User: A histidine stands on one strand of this target, a membrane-anchored ubiquitin-fold protein from Streptophytina. How does a helical minibinder meet the surface around it?
Target: MTGNQEQFEIKFRLTDGSDIGPKSFPAATSIATLKESILAQWPKDKENVPRTIKDLKLISAGKILENNKTVGECQSQSPLCDTPGTVTTMHVVVQPPTTDKDKKAANDAAHHKCGCVIL
Starting binder: SSSDEDIEDLEEAFRILGLYIDKEKIKKILKEYNNPYVRKVIKKFKRGEYDKDDKEFIEALYKVAIN

The two are predicted to dock like this:
């Protein structure tokens, strides 16, 4: 029973050097949930305020973190923090999905992999 | 000019970390992220005074730029 809900102290570093947090999260917390927390706490007086989690990338230990992974899974594959009991810094980058490259890739995938045609 | 110096300094920061990135992507990074914090970190690389957080920050910019 003890230790089943390991907690991570996480600070989110923005590209202008400001931070959101630190805040404690259970190891079972998904990266998508971390991004929702970032959105809820995002300073509204900044430029390029993200609207959805699709607008955010989280980077830690040199890797872009995937929405469907948990904090615990990321720690197991590549330690988020070398020193136990310290705050993990994750780097947050805003990258809105309105780029032509993203739209083109999505269209190609939908066209090529569309299994919606039931005959 | 001073913008050329920032491009060279960021390119050098990537080179120190063993990361190759072309100058077009470097220019895009600086157009989007040219703020006092970014410049401070880049200069730390030039001076050899970067720490773990600085290294990870530059790696984050790299990962975003190549994706």
């Amino acid at each position: 029973m003890t230790g089943n809900q390991e907690q991570f102290e996480i600070k989110f570093r923005l590209t202008d050097g400001s931070d959101i947090g630190p805040k404690s999260f259970p190891a079972a917390t998904s990266i998508a949930t971390l991004k929702e927390s970032i959105l809820a706490q995002w300073p509204k007086d900044k430029e390029n305020v993200p609207r959805t989690i699709k607008d955010l990338k989280l980077i830690s230990a040199g890797k872009i973190l995937e929405n469907n992974k948990t904090v615990g899974e990321c720690q197991s594959q590549s330690p988020l923090c070398d020193t136990p009991g310290t705050v993990t810094t994750m780097h947050v980058v805003v990258q809105p999905p309105t780029t032509d490259k993203d739209k083109k890739a999505a269209n190609d995938a939908a066209h090529h992999k569309c299994g919606c045609v039931i005959l | 000019s001073s913008s050329d110096e920032d491009i060279e300094d960021l390119e050098e920061a990537f080179r120190i970390l063993g990361l190759y990135i072309d100058k077009e992507k470097i220019k895009k990074i600086l157009k989007e992220y040219n703020n006092p914090y970014v410049r401070k970190v880049i200069k730390k690389f030039k001076r050899g005074e970067y720490d773990k957080d600085d290294k990870e920050f530059i790696e984050a910019l790299y990962k975003v730029a190549i994706n």

Expert: That histidine is H91. Binder helix 4 lies across it and target I59, G62, I64 and V93, while binder Y33, N35 and Y37 meet the target stretch from R13 to G17. All structures and binding effects here are computed predictions, not experimental findings.

User: What happens with binder edits E56->K, E59->W and A60->G?

Expert: They are predicted to weaken binding sharply. A60 originally rests against target I59 and H91, while E56 and E59 only graze H91 and G62. The variant has no reliable placement. Glycine may loosen the helix, but the three effects cannot be separated.

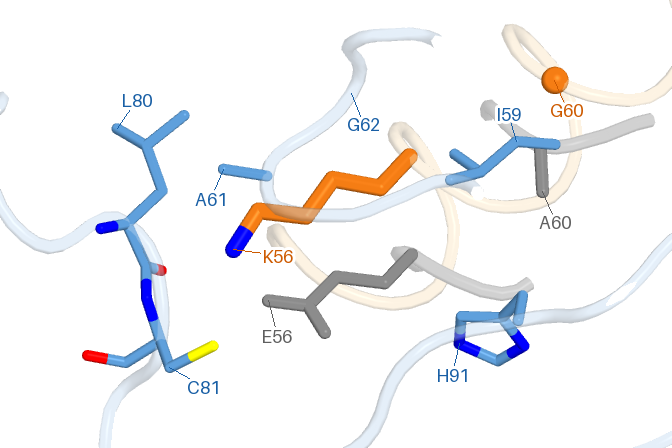
E56->K and A60->G near target I59 and H91, with old side chains gray, new ones orange and target residues blue. Only one of the repeated predictions is pictured each time, with dashes for its possible hydrogen bonds; the description keeps to bonds found in a majority of the models.

User: And Y33->M, K63->Y and V64->H?

Expert: Predicted affinity is lower. In the starting binder, Y33 and V64 both cover target V93, and K63 lies along target G62 and I64. The new arrangement is uncertain, though a polar histidine may suit V93 poorly.

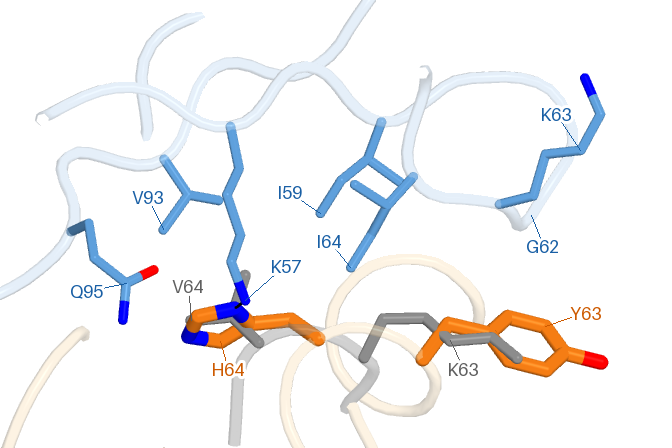
V64->H and K63->Y near target G62, I64 and V93.

User: How about Y37->N with V64->E?

Expert: The pair is predicted to destabilize the complex severely. Y37 hydrogen-bonds to target R13 and covers D16 and G17, and V64 meets nonpolar V93. With no dependable model of the variant, I can only infer that losing the ring, adding charge beside V93, or both are costly.

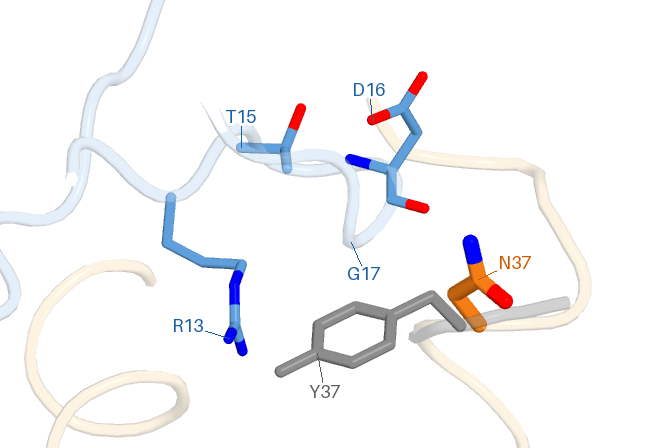
Y37->N, laid onto the earlier pose, beside target R13, D16 and G17.

User: What do K28->R and K63->L do?

Expert: They are predicted to strengthen binding greatly, and this variant becomes the working design. Position 28, in helix 2, has no consistent target contact either way. Binder L63 keeps the lysine's contacts with target G62 and I64 and adds the target's own K63. Leucine probably fits this loop better and avoids a like charge, though the edit is not isolated.

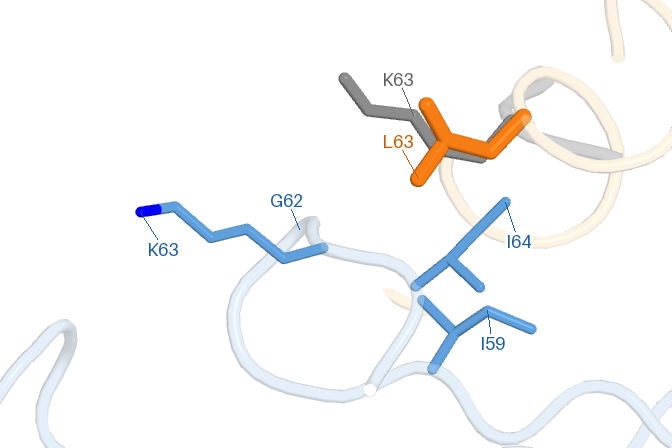
K63->L beside target G62, K63 and I64.

User: Then Y37->K with L61->E?

Expert: Predicted affinity is far lower, and the binder cannot be placed with confidence. Lysine replaces the ring that bonds to target R13 and may repel that arginine. Binder L61 makes no regular target contact, so a charge there might instead disturb the binder's fold.

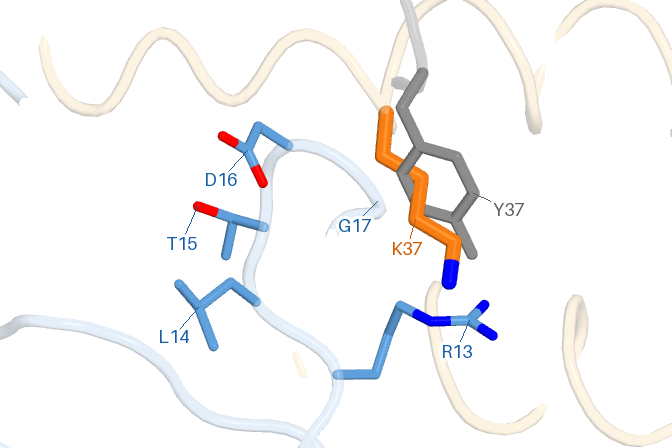
Y37->K, laid onto the earlier pose, near target R13, D16 and G17.

User: What about E56->M alone?

Expert: It is predicted to be very damaging. Both side chains merely brush target A61 and H91, so the contacts do not explain it. Perhaps the carboxylate's polarity matters near the histidine.

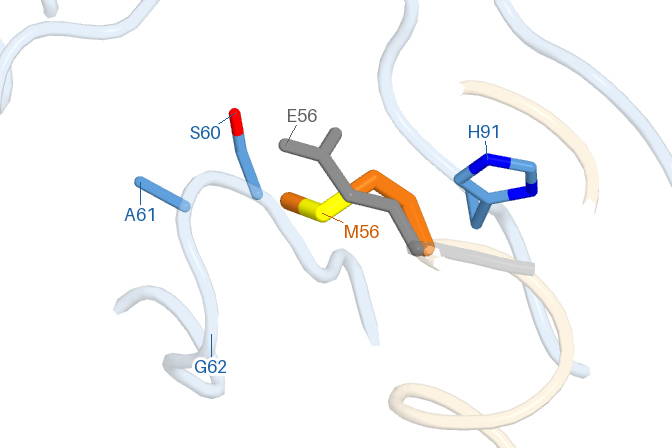
E56->M near target A61 and H91.

User: How does L63->F fare?

Expert: It is predicted to weaken binding substantially. Phenylalanine still meets target G62 and I64 but not K63, and binder V64 loses its contact and backbone hydrogen bond with target Q95. The rigid ring may shift the end of helix 4.

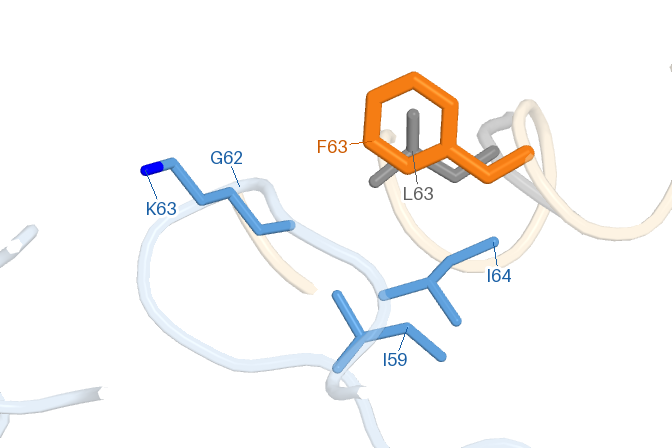
L63->F beside target G62, K63 and I64.

User: And A60->W?

Expert: A large destabilization of the complex is predicted. Alanine's methyl group sits against target I59, and the variant has no trustworthy pose. Tryptophan is probably too large for the space between helix and sheet.

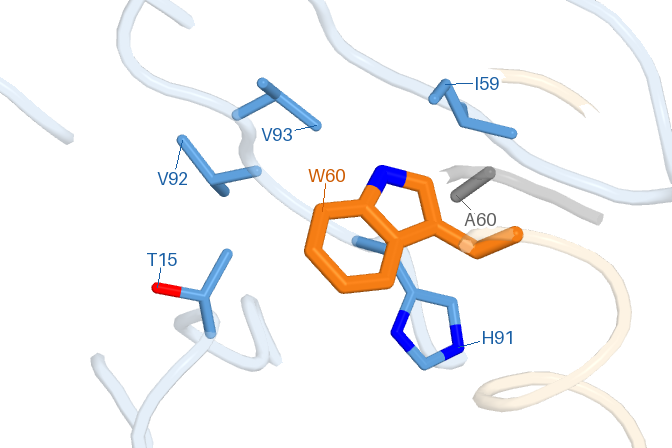
A60->W near target I59, H91 and V93.

User: What comes of E56->K, F57->H and A60->V?

Expert: Together they are predicted to weaken binding. K56 leaves target A61 and H91 and skims D82. H57 keeps phenylalanine's contact with target T15 and adds a hydrogen bond to its backbone, while V60 touches H91 as well as I59. Binder L63 trades target G62 for I59, and Y37 loses its bond to R13. The new contacts apparently fail to offset a shifted fit.

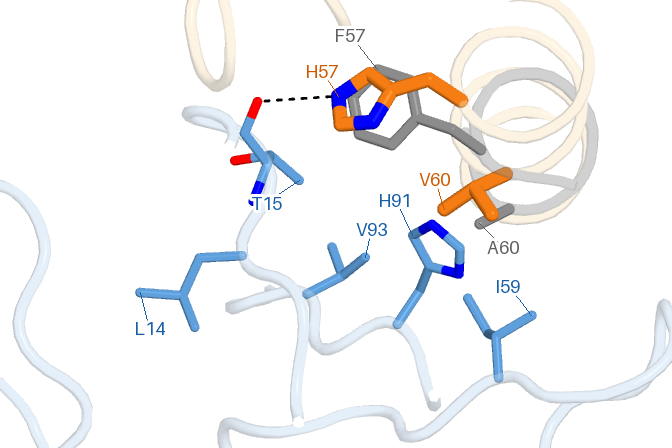
F57->H and A60->V near target T15, I59 and H91.

User: What about L63->I?

Expert: Predicted affinity is lower. Like phenylalanine, isoleucine keeps target G62 and I64 but misses K63, and binder V64 lets go of target Q95, although A60 gains H91. Since leucine and isoleucine are isomers, shape seems to matter here beyond hydrophobicity.

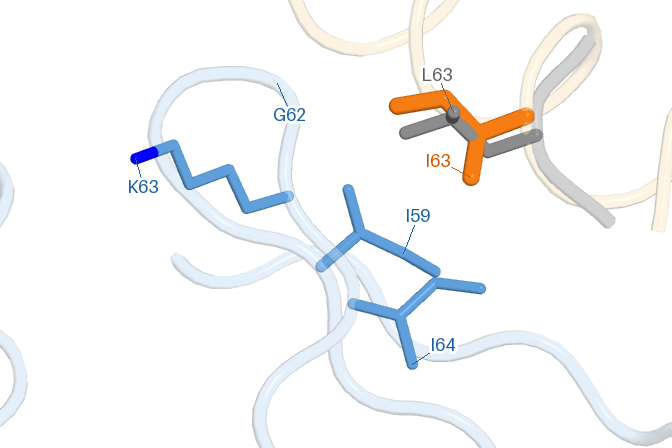
L63->I beside target G62, K63 and I64.

User: And L63->Q with N67->A?

Expert: This variant is predicted to destabilize the complex. Q63 hydrogen-bonds to the target G62 backbone and retains I64, but loses target K63. Binder N67 lies against I64, whereas A67 hardly reaches it or K57. Binder A60 again gains H91. Thinner nonpolar cover around I64 may outweigh these additions.

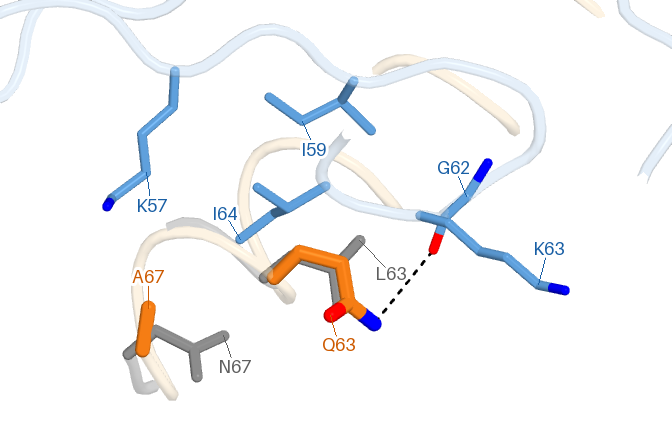
L63->Q and N67->A near target K57, G62 and I64.

User: How do Y37->Q, E56->G and E59->Q turn out?

Expert: They are predicted to be highly damaging. Q37 keeps only target G17, giving up D16 and the R13 bond. G56 and Q59 remain marginal contacts, while binder L63 loses target G62 and A60 gains H91. Both the missing ring and a glycine within helix 4 are plausible causes.

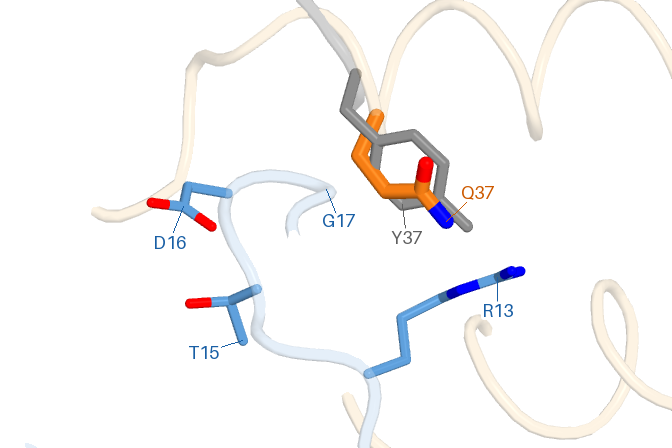
Y37->Q near target R13, D16 and G17.

User: What does Y37->W do?

Expert: It is predicted to be advantageous, and W37 joins the working design. The hydrogen bond to target R13 goes, but the indole lies against R13, T15, D16 and G17. Broad aromatic cover seems worth more than that bond, helped by glycine leaving the backbone exposed. This also fits the losses in variants with asparagine, lysine or glutamine here.

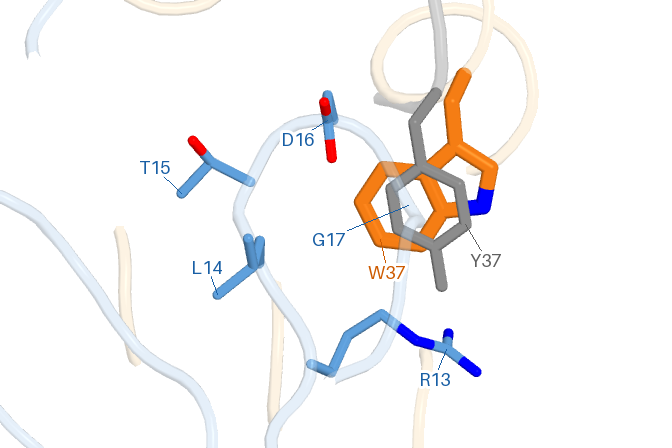
Y37->W beside target R13, T15, D16 and G17.

User: And F57->Y?

Expert: Predicted affinity is much lower. Tyrosine keeps the contact with target T15 and hydrogen-bonds to its backbone, and binder E56 settles against H91. However, binder W37 loses target R13 and T15. As with the histidine variant, a polar group at 57 may unsettle residue 37.

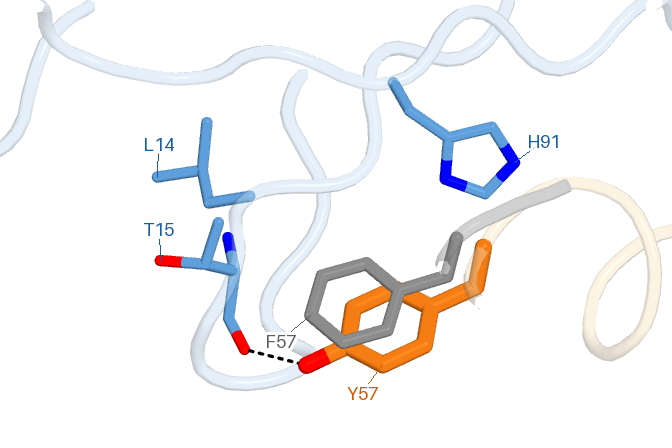
F57->Y near target L14, T15 and H91.

User: What about N35->S, in the binder loop before helix 3?

Expert: It is predicted to weaken binding. Serine preserves asparagine's hydrogen bond to the target T15 backbone, but binder Y33 loses T15 and picks up V94. The shorter side chain may hold the same bond at the price of moving its neighbours.

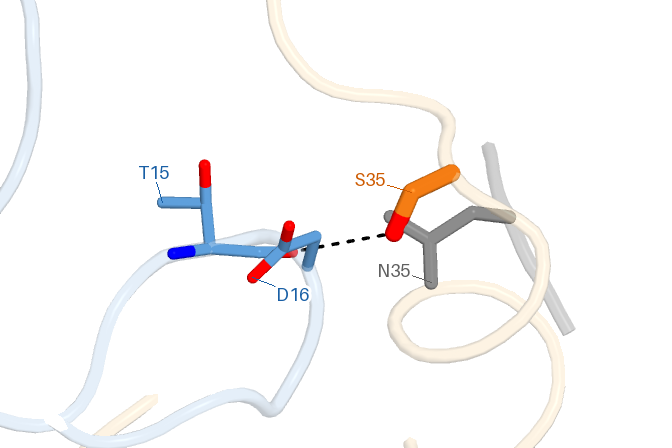
N35->S beside target T15 and D16.

User: How do E32->R, K52->R and D53->L fare?

Expert: They are predicted to stabilize the complex, and all three enter the working design. R32 grazes target P96 as well as N48, and R52 drops a faint contact with L80. L53 gives up aspartate's hydrogen bond to target T89 but stays against it, while binder E56 now sits against H91 and hydrogen-bonds to it. Removing a nearby negative charge may help E56 settle, but no single edit can be credited.

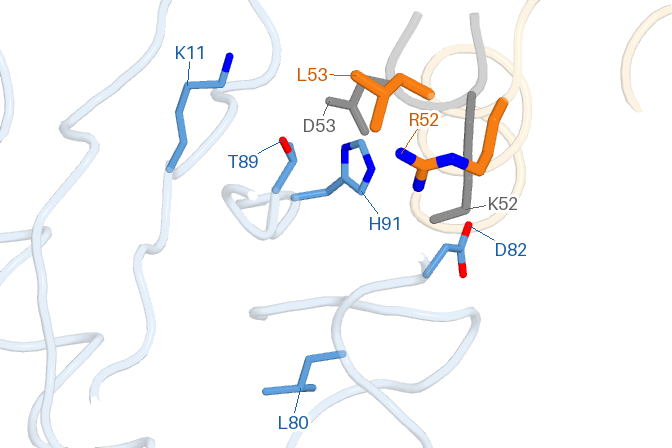
D53->L and K52->R near target L80, T89 and H91.

User: What happens with F57->Y and A60->S?

Expert: The pair is predicted to weaken binding heavily. Y57 again bonds to the target T15 backbone while binder W37 loses R13 and T15. S60 adds target H91 to alanine's contact with I59. Tyrosine alone gives a large loss in the earlier variant, so serine's share is unclear.

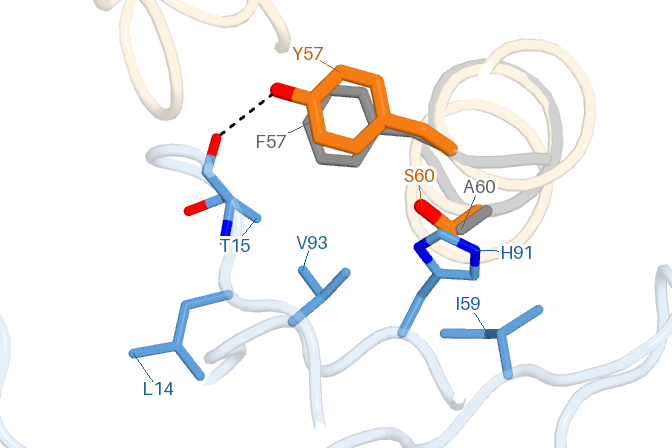
A60->S and F57->Y near target T15, I59 and H91.

User: And K27->S with R32->I?

Expert: Predicted affinity is far lower. Position 27 has no lasting target contact in either form. I32 swaps arginine's light touches on target N48 and P96 for one on I118, and binder V64 loses its backbone bond to Q95. Such small changes explain the loss poorly, though helix 2 may be less stable.

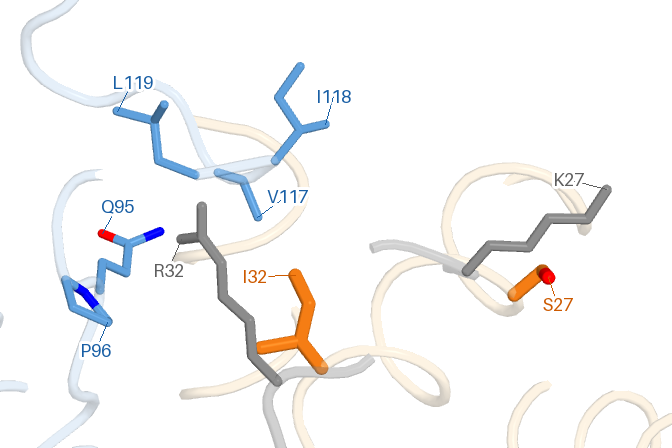
R32->I and K27->S, with target Q95, P96 and I118.

User: Which design is best overall, and what does this target want?

Expert: The best carries K28->R, E32->R, Y37->W, K52->R, D53->L and K63->L. Its predicted affinity is far higher than the starting binder's, and its interface is modelled with confidence.
Final binder: SSSDEDIEDLEEAFRILGLYIDKEKIKRILKRYNNPWVRKVIKKFKRGEYDRLDKEFIEALYLVAIN

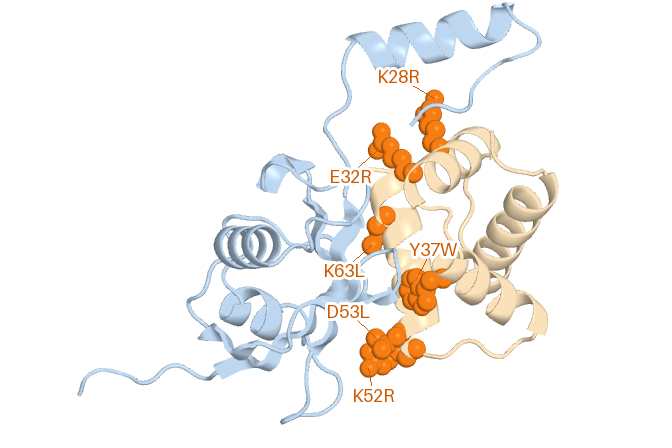
The final complex, with the target pale blue, the binder pale orange and side chains that differ from the start as orange spheres.

Around target T15, the predictions favor a broad aromatic at binder position 37, with tryptophan spanning R13 to G17. They favor phenylalanine at 57 and asparagine at 35 for the backbone hydrogen bond. Binder Y33 bridges target T15 and V93 and bonds to the V94 backbone.

Along binder helix 4, they favor glutamate at 56 facing target H91, a small alanine at 60 against I59, and leucine at 63 on the loop from G62 to I64. Binder V64 covers target K57, V93 and Q95, and N67 rests on I64, though neither is varied alone. L53 against target T89 is supported only as part of a group.

The predictions disfavor bulk at binder position 60, a ring or beta-branching at 63, methionine at 56, and polar rings at 57. Variants with non-aromatic residues at 37, or polar ones at 64, also fare worse, though always alongside other edits. Here an added hydrogen bond does not appear to repay disturbing the neighbouring contacts.